# An antibody Fv against D-tyrosyl-tRNA(Tyr) deacylase

Our target is D-tyrosyl-tRNA(Tyr) deacylase from an Oscillospiraceae bacterium.

Target sequence: MRLVIQRVLSASISIDGGPKKSMGKGLVVLFASSLDDGIPSDEAISKLASKTAKMRIFNDGDGKMNLSAEQLGLGIMAVPNFTLFAETAKGNRPSFSSSGERQHALDAFARYCEELEKYPLAQFIKGKFGSDMKVELINNGPVTIIVDTRDW

Starting heavy (HC) and light (LC) variable domains, each numbered sequentially: VH: QVQLEQSGAEVKKPGSSVKVSCKASGPDLDNTFISWVRQAPGQGLEWMGRINLKIGVANYAQKFQGRVTFTADKSTATSYMELRSLKSEDTAVYYCARQVIRPDFRGLDVWGLGTTVTVSS VL: DIVMTQSPLSLPVIPGEPASISCRSSQSLLDGNGNSGLDWYLQKPGQSPQLLIYLASKRFSGVPDRFSGSGSGTDFTLTISRVEAEDVGVYYCLQSFDVESLTFGGGTKLEIK

Predicted structure:
């Protein structure tokens, strides 16, 4: 599983031209899972959700990044994003055109969201796998963190 | 379930400080936020700020910035509100309340009985 | 800060009749899940406040179904379908949209005529 996490002042998402879903201060998380890494264990999903909610990247009273979304009770937007596993110009990775790869990605994202939703968050907004999504955000910093379970 | 027990009434002179305690008891105190709310005689409710009981991180309403300090003792699950440089207009009942934060619920669901603070010369 | 404006200030009612209390915010309280971060509290005489309605329209546990909340965005209403004598007290709205900076409305005193 691979995440790109951005610290935001605000964010919104529209899905398939639908109404805009907005949040204030918090995190925007781009999520991908590749079938090449196998089906993630429940422990790996739980650990990834924990790392997301508990990541200490919000400033304290002294201006140091010591506080988490969980500690402040902030919002999280989780967005499924296949292209986090895209290869460079040579196309050395399989396409997600097979139903098995699509189903794997959908299932992994759903399990991650279920675990993440258990935390004390002001808002929890989910993207829709396979949809046309327009994501708008103000990155605060910038602060952008990559979490990759291949490094675990 | 969760209960909030506040310290007793206080009578203070102008220019002094007051420290009110709020002890939380019951299940599910992890990630508990305690809001402090005051009510002057015949007046409405006024939010003063909140504190995360476990980690001791506080946010204050702008009106109280610089005059109030919240602290927490996680070992006793107790929050403290200290208001400095007291004036007669600080005479009020001071409540603590549990703030629950979830996507499907963000209310002040449990309240203390309040602590009366009287500031008189 | 989000300013909350509540009306009326005082609401005399006859038992058995309906009552309605208005709350308006200086900005939208609508979140990305379609909920509005607006709560309603009742403070009965000599008591601490108690939660009635959260997220604009959801009744808190143990609250009678004669209490209902409506509205979205900036305009909110608390409705009591049939006022009872035990409903007397001061009603407050609270915005919980900004979890780091809560703001109460000025209150509405409900009285029996």
């Amino acid at each position: 599983m691979r995440l790109v996490i951005q610290r935001v002042l605000s964010a919104s998402i529209s899905i398939d031209g639908g109404p805009k879903k907005s949040m204030g201060k918090g995190l925007v998380v781009l999520f991908a899972s590749s079938l090449d890494d196998g089906i993630p264990s429940d422990e790996a999903i739980s650990k990834l959700a924990s790392k997301t909610a508990k990541m200490r990247i919000f400033n304290d009273g002294d201006g140091k990044m010591n506080l988490s979304a969980e500690q402040l009770g902030l919002g999280i937007m989780a967005v499924p994003n296949f292209t986090l596993f895209a290869e460079t110009a040579k196309g050395n990775r399989p396409s997600f055109s097979s139903s098995g790869e699509r189903q794997h990605a959908l299932d992994a994202f759903a399990r991650y969201c279920e675990e993440l939703e258990k935390y004390p968050l002001a808002q929890f907004i989910k993207g829709k796998f396979g949809s046309d999504m327009k994501v708008e955000l103000i990155n605060n910093g910038p602060v952008t963190i990559i979490v990759d379970t291949r490094d675990w | 379930q969760v209960q909030l027990e506040q310290s007793g009434a206080e009578v203070k002179k102008p220019g002094s400080s007051v420290k009110v305690s709020c002890k939380a008891s019951g299940p599910d105190l992890d990630n508990t936020f305690i809001s402090w709310v005051r009510q002057a005689p015949g007046q409405g409710l006024e939010w003063m700020g909140r504190i995360n009981l476990k980690i001791g991180v506080a946010n204050y309403a702008q009106k109280f910035q610089g005059r109030v300090t919240f602290t927490a003792d996680k070992s006793t699950a107790t929050s403290y509100m200290e208001l400095r440089s007291l004036k007669s207009e600080d005479t009020a009942v001071y409540y603590c309340a549990r703030q629950v934060i979830r996507p499907d619920f963000r209310g002040l669901d449990v309240w203390g009985l309040g602590t009366t603070v009287t500031v008189s010369s | 800060d989000i300013v909350m404006t509540q009306s009326p200030l005082s609401l005399p009612v006859i038992p058995g009749e309906p009552a309605s209390i208005s709350c308006r915010s200086s900005q939208s309280l609508l979140d990305g899940n379609g909920n509005s971060g607006l709560d309603w509290y009742l403070q009965k005489p000599g008591q601490s406040p108690q939660l009635l309605i959260y997220l604009a329209s959801k009744r808190f546990s143990g609250v009678p179904d004669r209490f209902s909340g409506s509205g979205s965005g900036t305009d909110f209403t608390l409705t009591i379908s049939r006022v009872e004598a035990e409903d007397v007290g001061v009603y407050y709205c609270l915005q919980s949209f900004d979890v780091e900076s809560l703001t109460f409305g000025g209150g509405t005193k409900l009285e029996i005529k």

Every structure here is a model, and every effect on binding is an estimate that no experiment has tested.

## 1. HC I101R

We begin in CDR-H3 with HC I101R, which is predicted to weaken binding. The isoleucine rests against the target's G73 and A122, and with arginine the antibody can no longer be placed reliably. Those two small residues offer no countercharge, so a long, charged side chain is probably a poor fit.

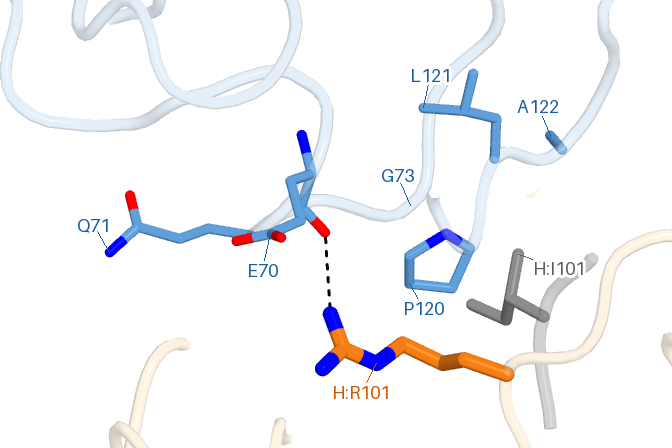
HC I101R near target G73, P120, L121 and A122, with the old side chain in gray, the new one in orange and the target's residues in blue. Each close-up shows one of several predicted models, with close polar atoms joined by dashes; only those that persist from model to model count as bonds in the text.

## 2. HC unchanged, LC E100K

Over in CDR-L3, LC E100K brings a predicted loss. The glutamate forms a salt bridge with target K25 and leans on target L74, whereas the lysine variant has no dependable binding pose. The likely trouble is that we have replaced an attraction with two neighboring positive charges.

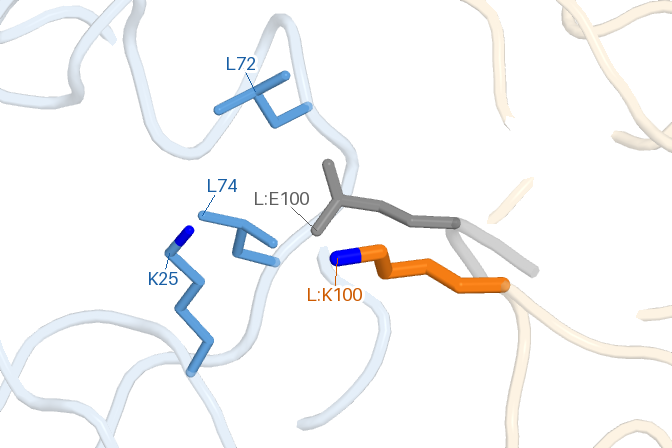
LC E100K with target K25, L72 and L74.

## 3. LC D31Y

The swap LC D31Y, in CDR-L1, is predicted to weaken binding. Aspartate sits against target Q123. With tyrosine the modeled complex becomes uncertain, so we can only suspect that the rigid ring is too bulky here.

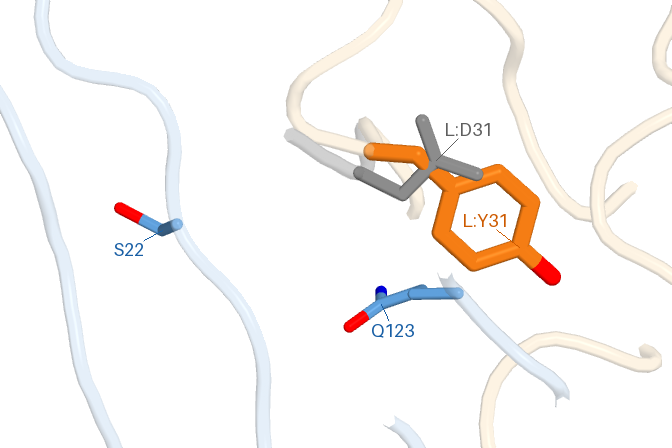
LC D31Y, laid onto the earlier design's pose, with target S22 and Q123.

## 4. HC F33P

For HC F33P, in CDR-H1, the result is a predicted loss. Phenylalanine lies against Q71 and L72 in a target helix, and proline leaves us without a trustworthy pose. Proline both removes the broad aromatic surface and restricts the backbone, and either could be responsible.

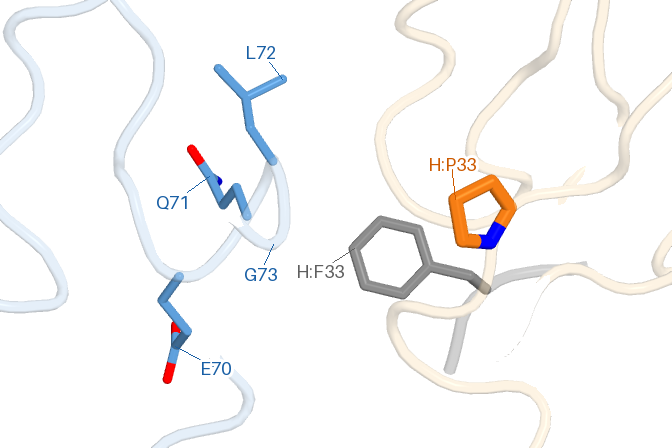
HC F33P with target E70, Q71, L72 and G73.

## 5. LC N33M

Back in CDR-L1, LC N33M leaves predicted binding about where it was. Asparagine grazes target F124 and I125, while methionine grazes only F124. Elsewhere, HC N52 loses its hydrogen bond to the backbone of target Q71. LC position 33 seems too peripheral for a greasier side chain to help, and we keep the asparagine.

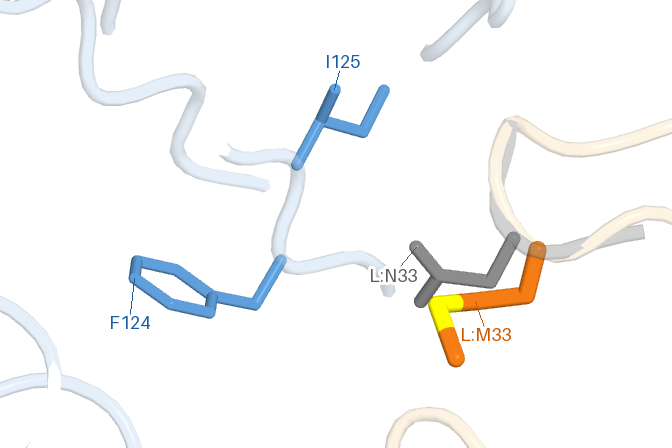
LC N33M with target F124 and I125.

## 6. LC D31S

With LC D31S, we see essentially no predicted change. Serine touches target Q123 as aspartate did, although HC R106 no longer nestles against target A122. Apparently one short polar residue serves about as well as another here. The starting sequence remains the best design so far.

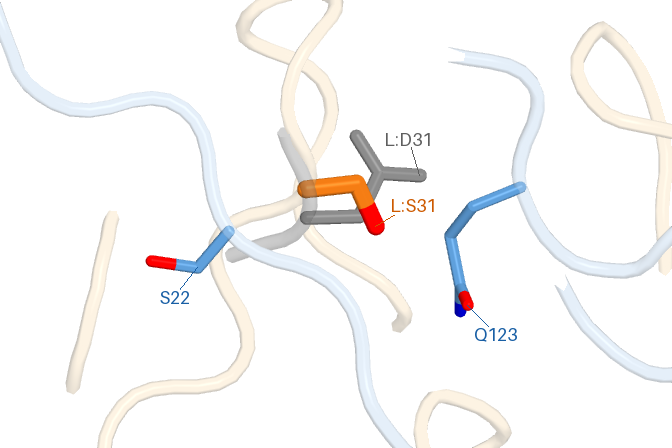
LC D31S with target S22 and Q123.

## 7. LC G32S

One residue along, LC G32S gives a predicted loss. The glycine makes a main-chain hydrogen bond to the backbone of S22, in a target strand, and the serine variant has no well-defined pose. Glycine can adopt backbone angles that other residues find costly, and this loop may depend on that freedom.

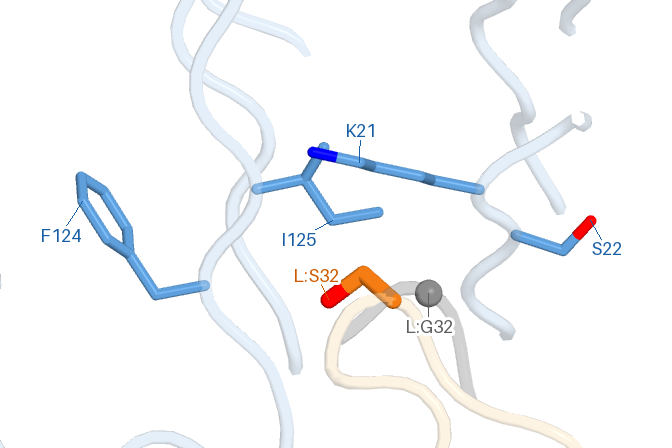
LC G32S with target K21, S22, F124 and I125.

## 8. LC G32A

At the same position, LC G32A is predicted to weaken binding. Again we go from a backbone bond with target S22 to a complex that cannot be modeled with confidence. Alanine adds just a methyl group, which suggests that any side chain crowds or reshapes the loop.

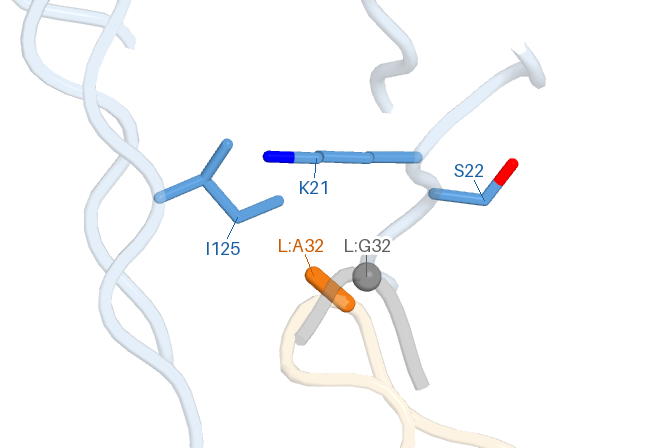
LC G32A with target K21, S22 and I125.

## 9. LC D31E

Next is LC D31E, and it produces a large predicted gain. Glutamate keeps aspartate's contact with target Q123 and adds a hydrogen bond to it. The charge is the same, so the likely explanation is reach: one extra methylene brings the carboxylate within bonding distance, without tyrosine's bulk. This becomes the best design so far, and we build on it.

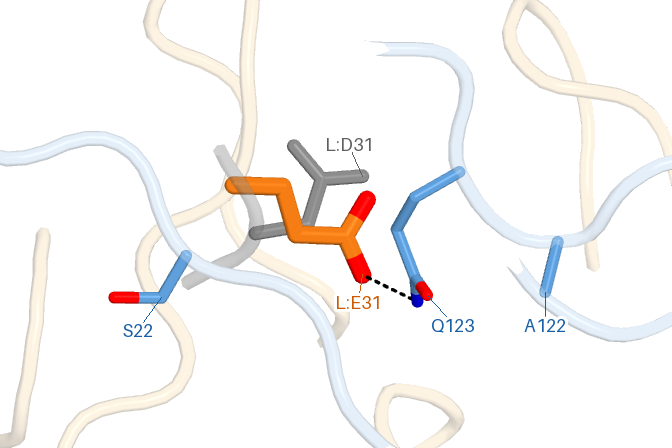
LC D31E with target S22, A122 and Q123.

## 10. HC R50N

In CDR-H2, HC R50N leads to a large predicted loss. Arginine hydrogen-bonds to the backbone of target L72, while asparagine makes no lasting contact with the target. Asparagine can donate hydrogen bonds too, but it is presumably too short to span this gap.

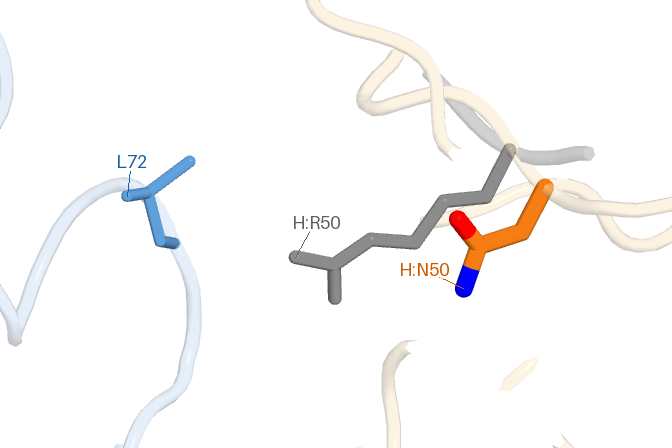
HC R50N with target L72.

## 11. HC V57I

Staying in that loop, HC V57I is neutral for predicted binding. Both residues lie against target L67, and the added carbon finds no new partner. Either branched hydrophobic side chain appears adequate, and valine stays.

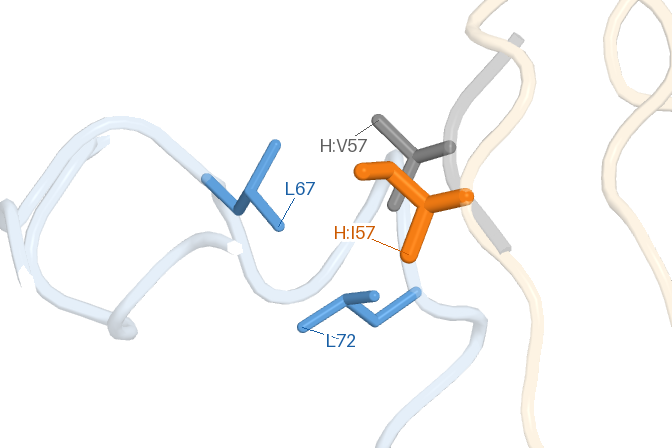
HC V57I with target L67 and L72.

## 12. LC V99Y

The CDR-L3 swap LC V99Y is predicted to weaken binding. Valine touches just target A122. Tyrosine spreads across the target's G24, K25, L74, A122 and Q123, and hydrogen-bonds to its backbone at G24, K25 and G75. LC G32 also gains a backbone hydrogen bond to target K21, and LC E100 settles against target K25.

But look at what disappears. LC E31 loses its hydrogen bond to target Q123, LC L30 its backbone bond to target S22, and LC F97 its contact with target M23. The ring seems to make room for itself by displacing more valuable interactions, so we keep valine.

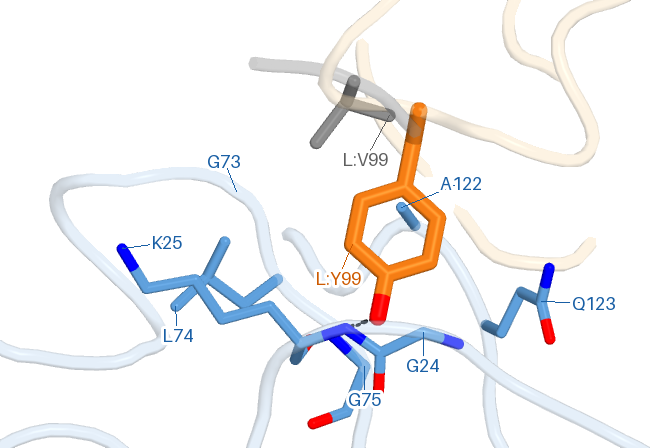
LC V99Y with target G24, K25, L74, G75, A122 and Q123.

## 13. LC G34D

In CDR-L1, LC G34D is predicted to strengthen binding. Glycine has no persistent contact with the target, and aspartate only brushes target K21. A negative charge near that lysine may help, but no salt bridge appears, and so light a contact does not fully explain the gain. We carry LC D34 forward alongside LC E31.

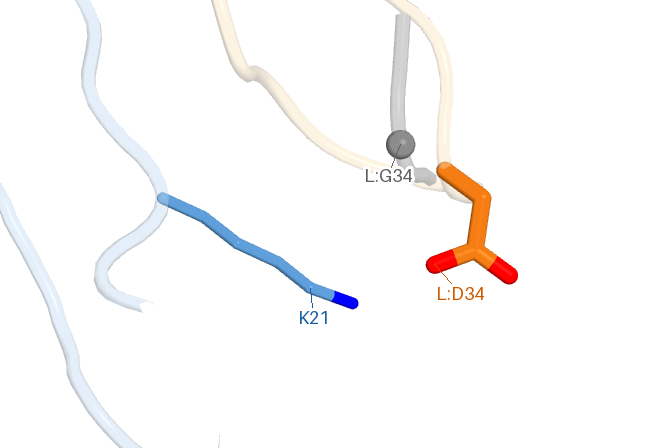
LC G34D with target K21.

## 14. LC E100Q

Against that updated design, LC E100Q comes out as a predicted loss. Glutamine preserves the contact with target L74 but gives up the salt bridge to target K25. Because the two side chains are nearly the same size, this step, together with the lysine swap, points to the negative charge as what matters.

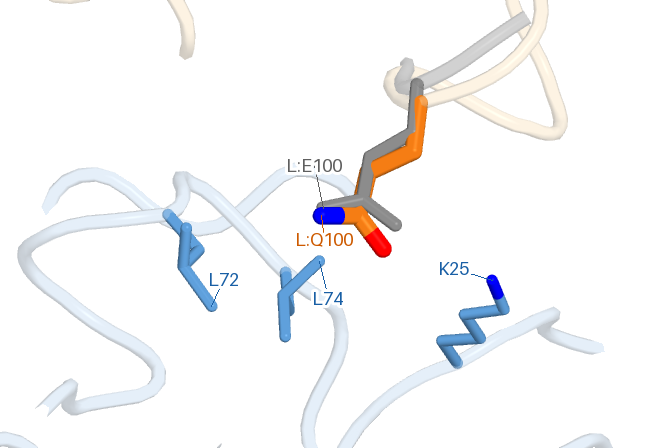
LC E100Q with target K25, L72 and L74.

## 15. HC I101L

HC I101L is predicted to weaken binding sharply. In the best design so far, isoleucine contacts the target's G73, L121 and A122, and leucine keeps only G73 and A122. New contacts from HC N31 to target P120 and from HC F33 to target G73 do not compensate. These side chains are isomers, so the site probably cares about shape, with isoleucine's branch near the backbone fitting better than either leucine or arginine.

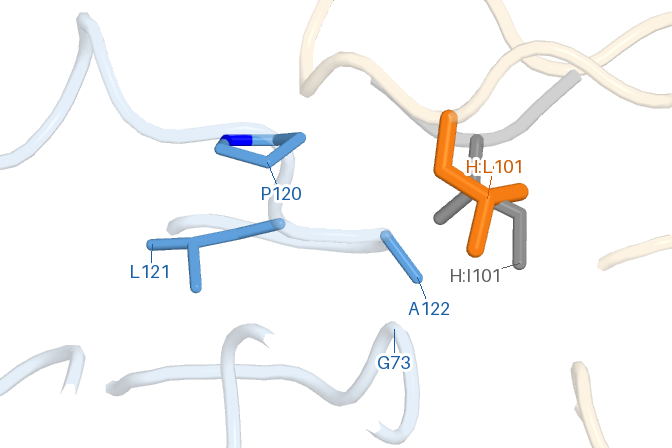
HC I101L with target G73, P120, L121 and A122.

## 16. LC E31D

Restoring the original residue with LC E31D causes a large predicted loss. Aspartate still touches target Q123, but the hydrogen bond is gone. This mirrors step 9 and supports the idea that the extra reach matters even with LC D34 present. We keep the glutamate.

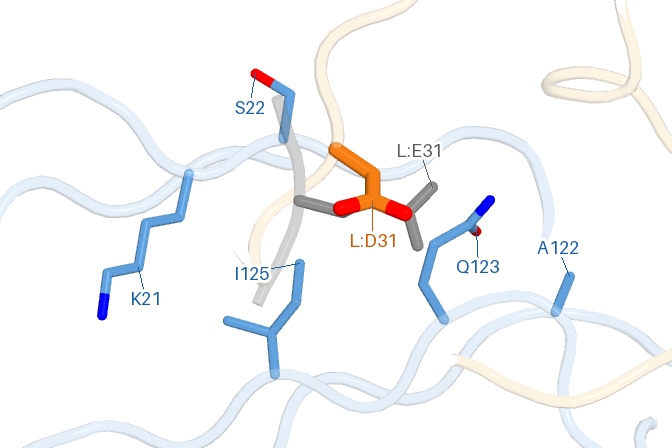
LC E31D with target K21, S22, A122, Q123 and I125.

## What this target wants

The best design overall comes from step 13 and carries LC D31E and LC G34D. Its interface is confidently modeled, and it shows a large predicted gain over the start.

Final sequence: VH: QVQLEQSGAEVKKPGSSVKVSCKASGPDLDNTFISWVRQAPGQGLEWMGRINLKIGVANYAQKFQGRVTFTADKSTATSYMELRSLKSEDTAVYYCARQVIRPDFRGLDVWGLGTTVTVSS VL: DIVMTQSPLSLPVIPGEPASISCRSSQSLLEGNDNSGLDWYLQKPGQSPQLLIYLASKRFSGVPDRFSGSGSGTDFTLTISRVEAEDVGVYYCLQSFDVESLTFGGGTKLEIK

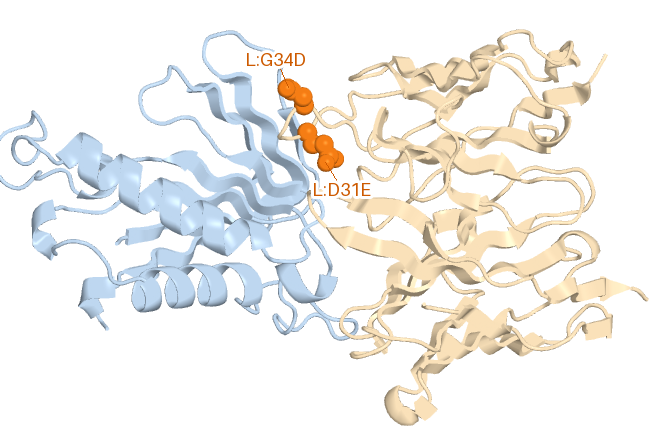
The whole final complex, with the target in pale blue, the binder in pale orange and the side chains that differ from the start as orange spheres.

On the light chain, the predictions favor well-placed acids: LC E31 to reach target Q123, LC E100 to pair with target K25 and, for less certain reasons, LC D34 near target K21. They also favor glycine at LC 32 and a compact valine at LC 99, against target A122.

On the heavy chain, they favor the long HC R50 for bonding to the backbone of target L72, the aromatic HC F33 against that same leucine, and specifically isoleucine at HC 101, against the target's G73, L121 and A122. HC 57 accepts valine or isoleucine. HC N52, I55, P103 and R106 and LC L30 and F97 also contact the target in the final model, though none was swapped.

The predictions argue against shortening the side chains at LC 31 and HC 50, removing the negative charge at LC 100, putting proline at HC 33, or introducing tyrosine at LC 31 or 99. On this surface, they favor precise reach, shape and charge over simply touching more of the target.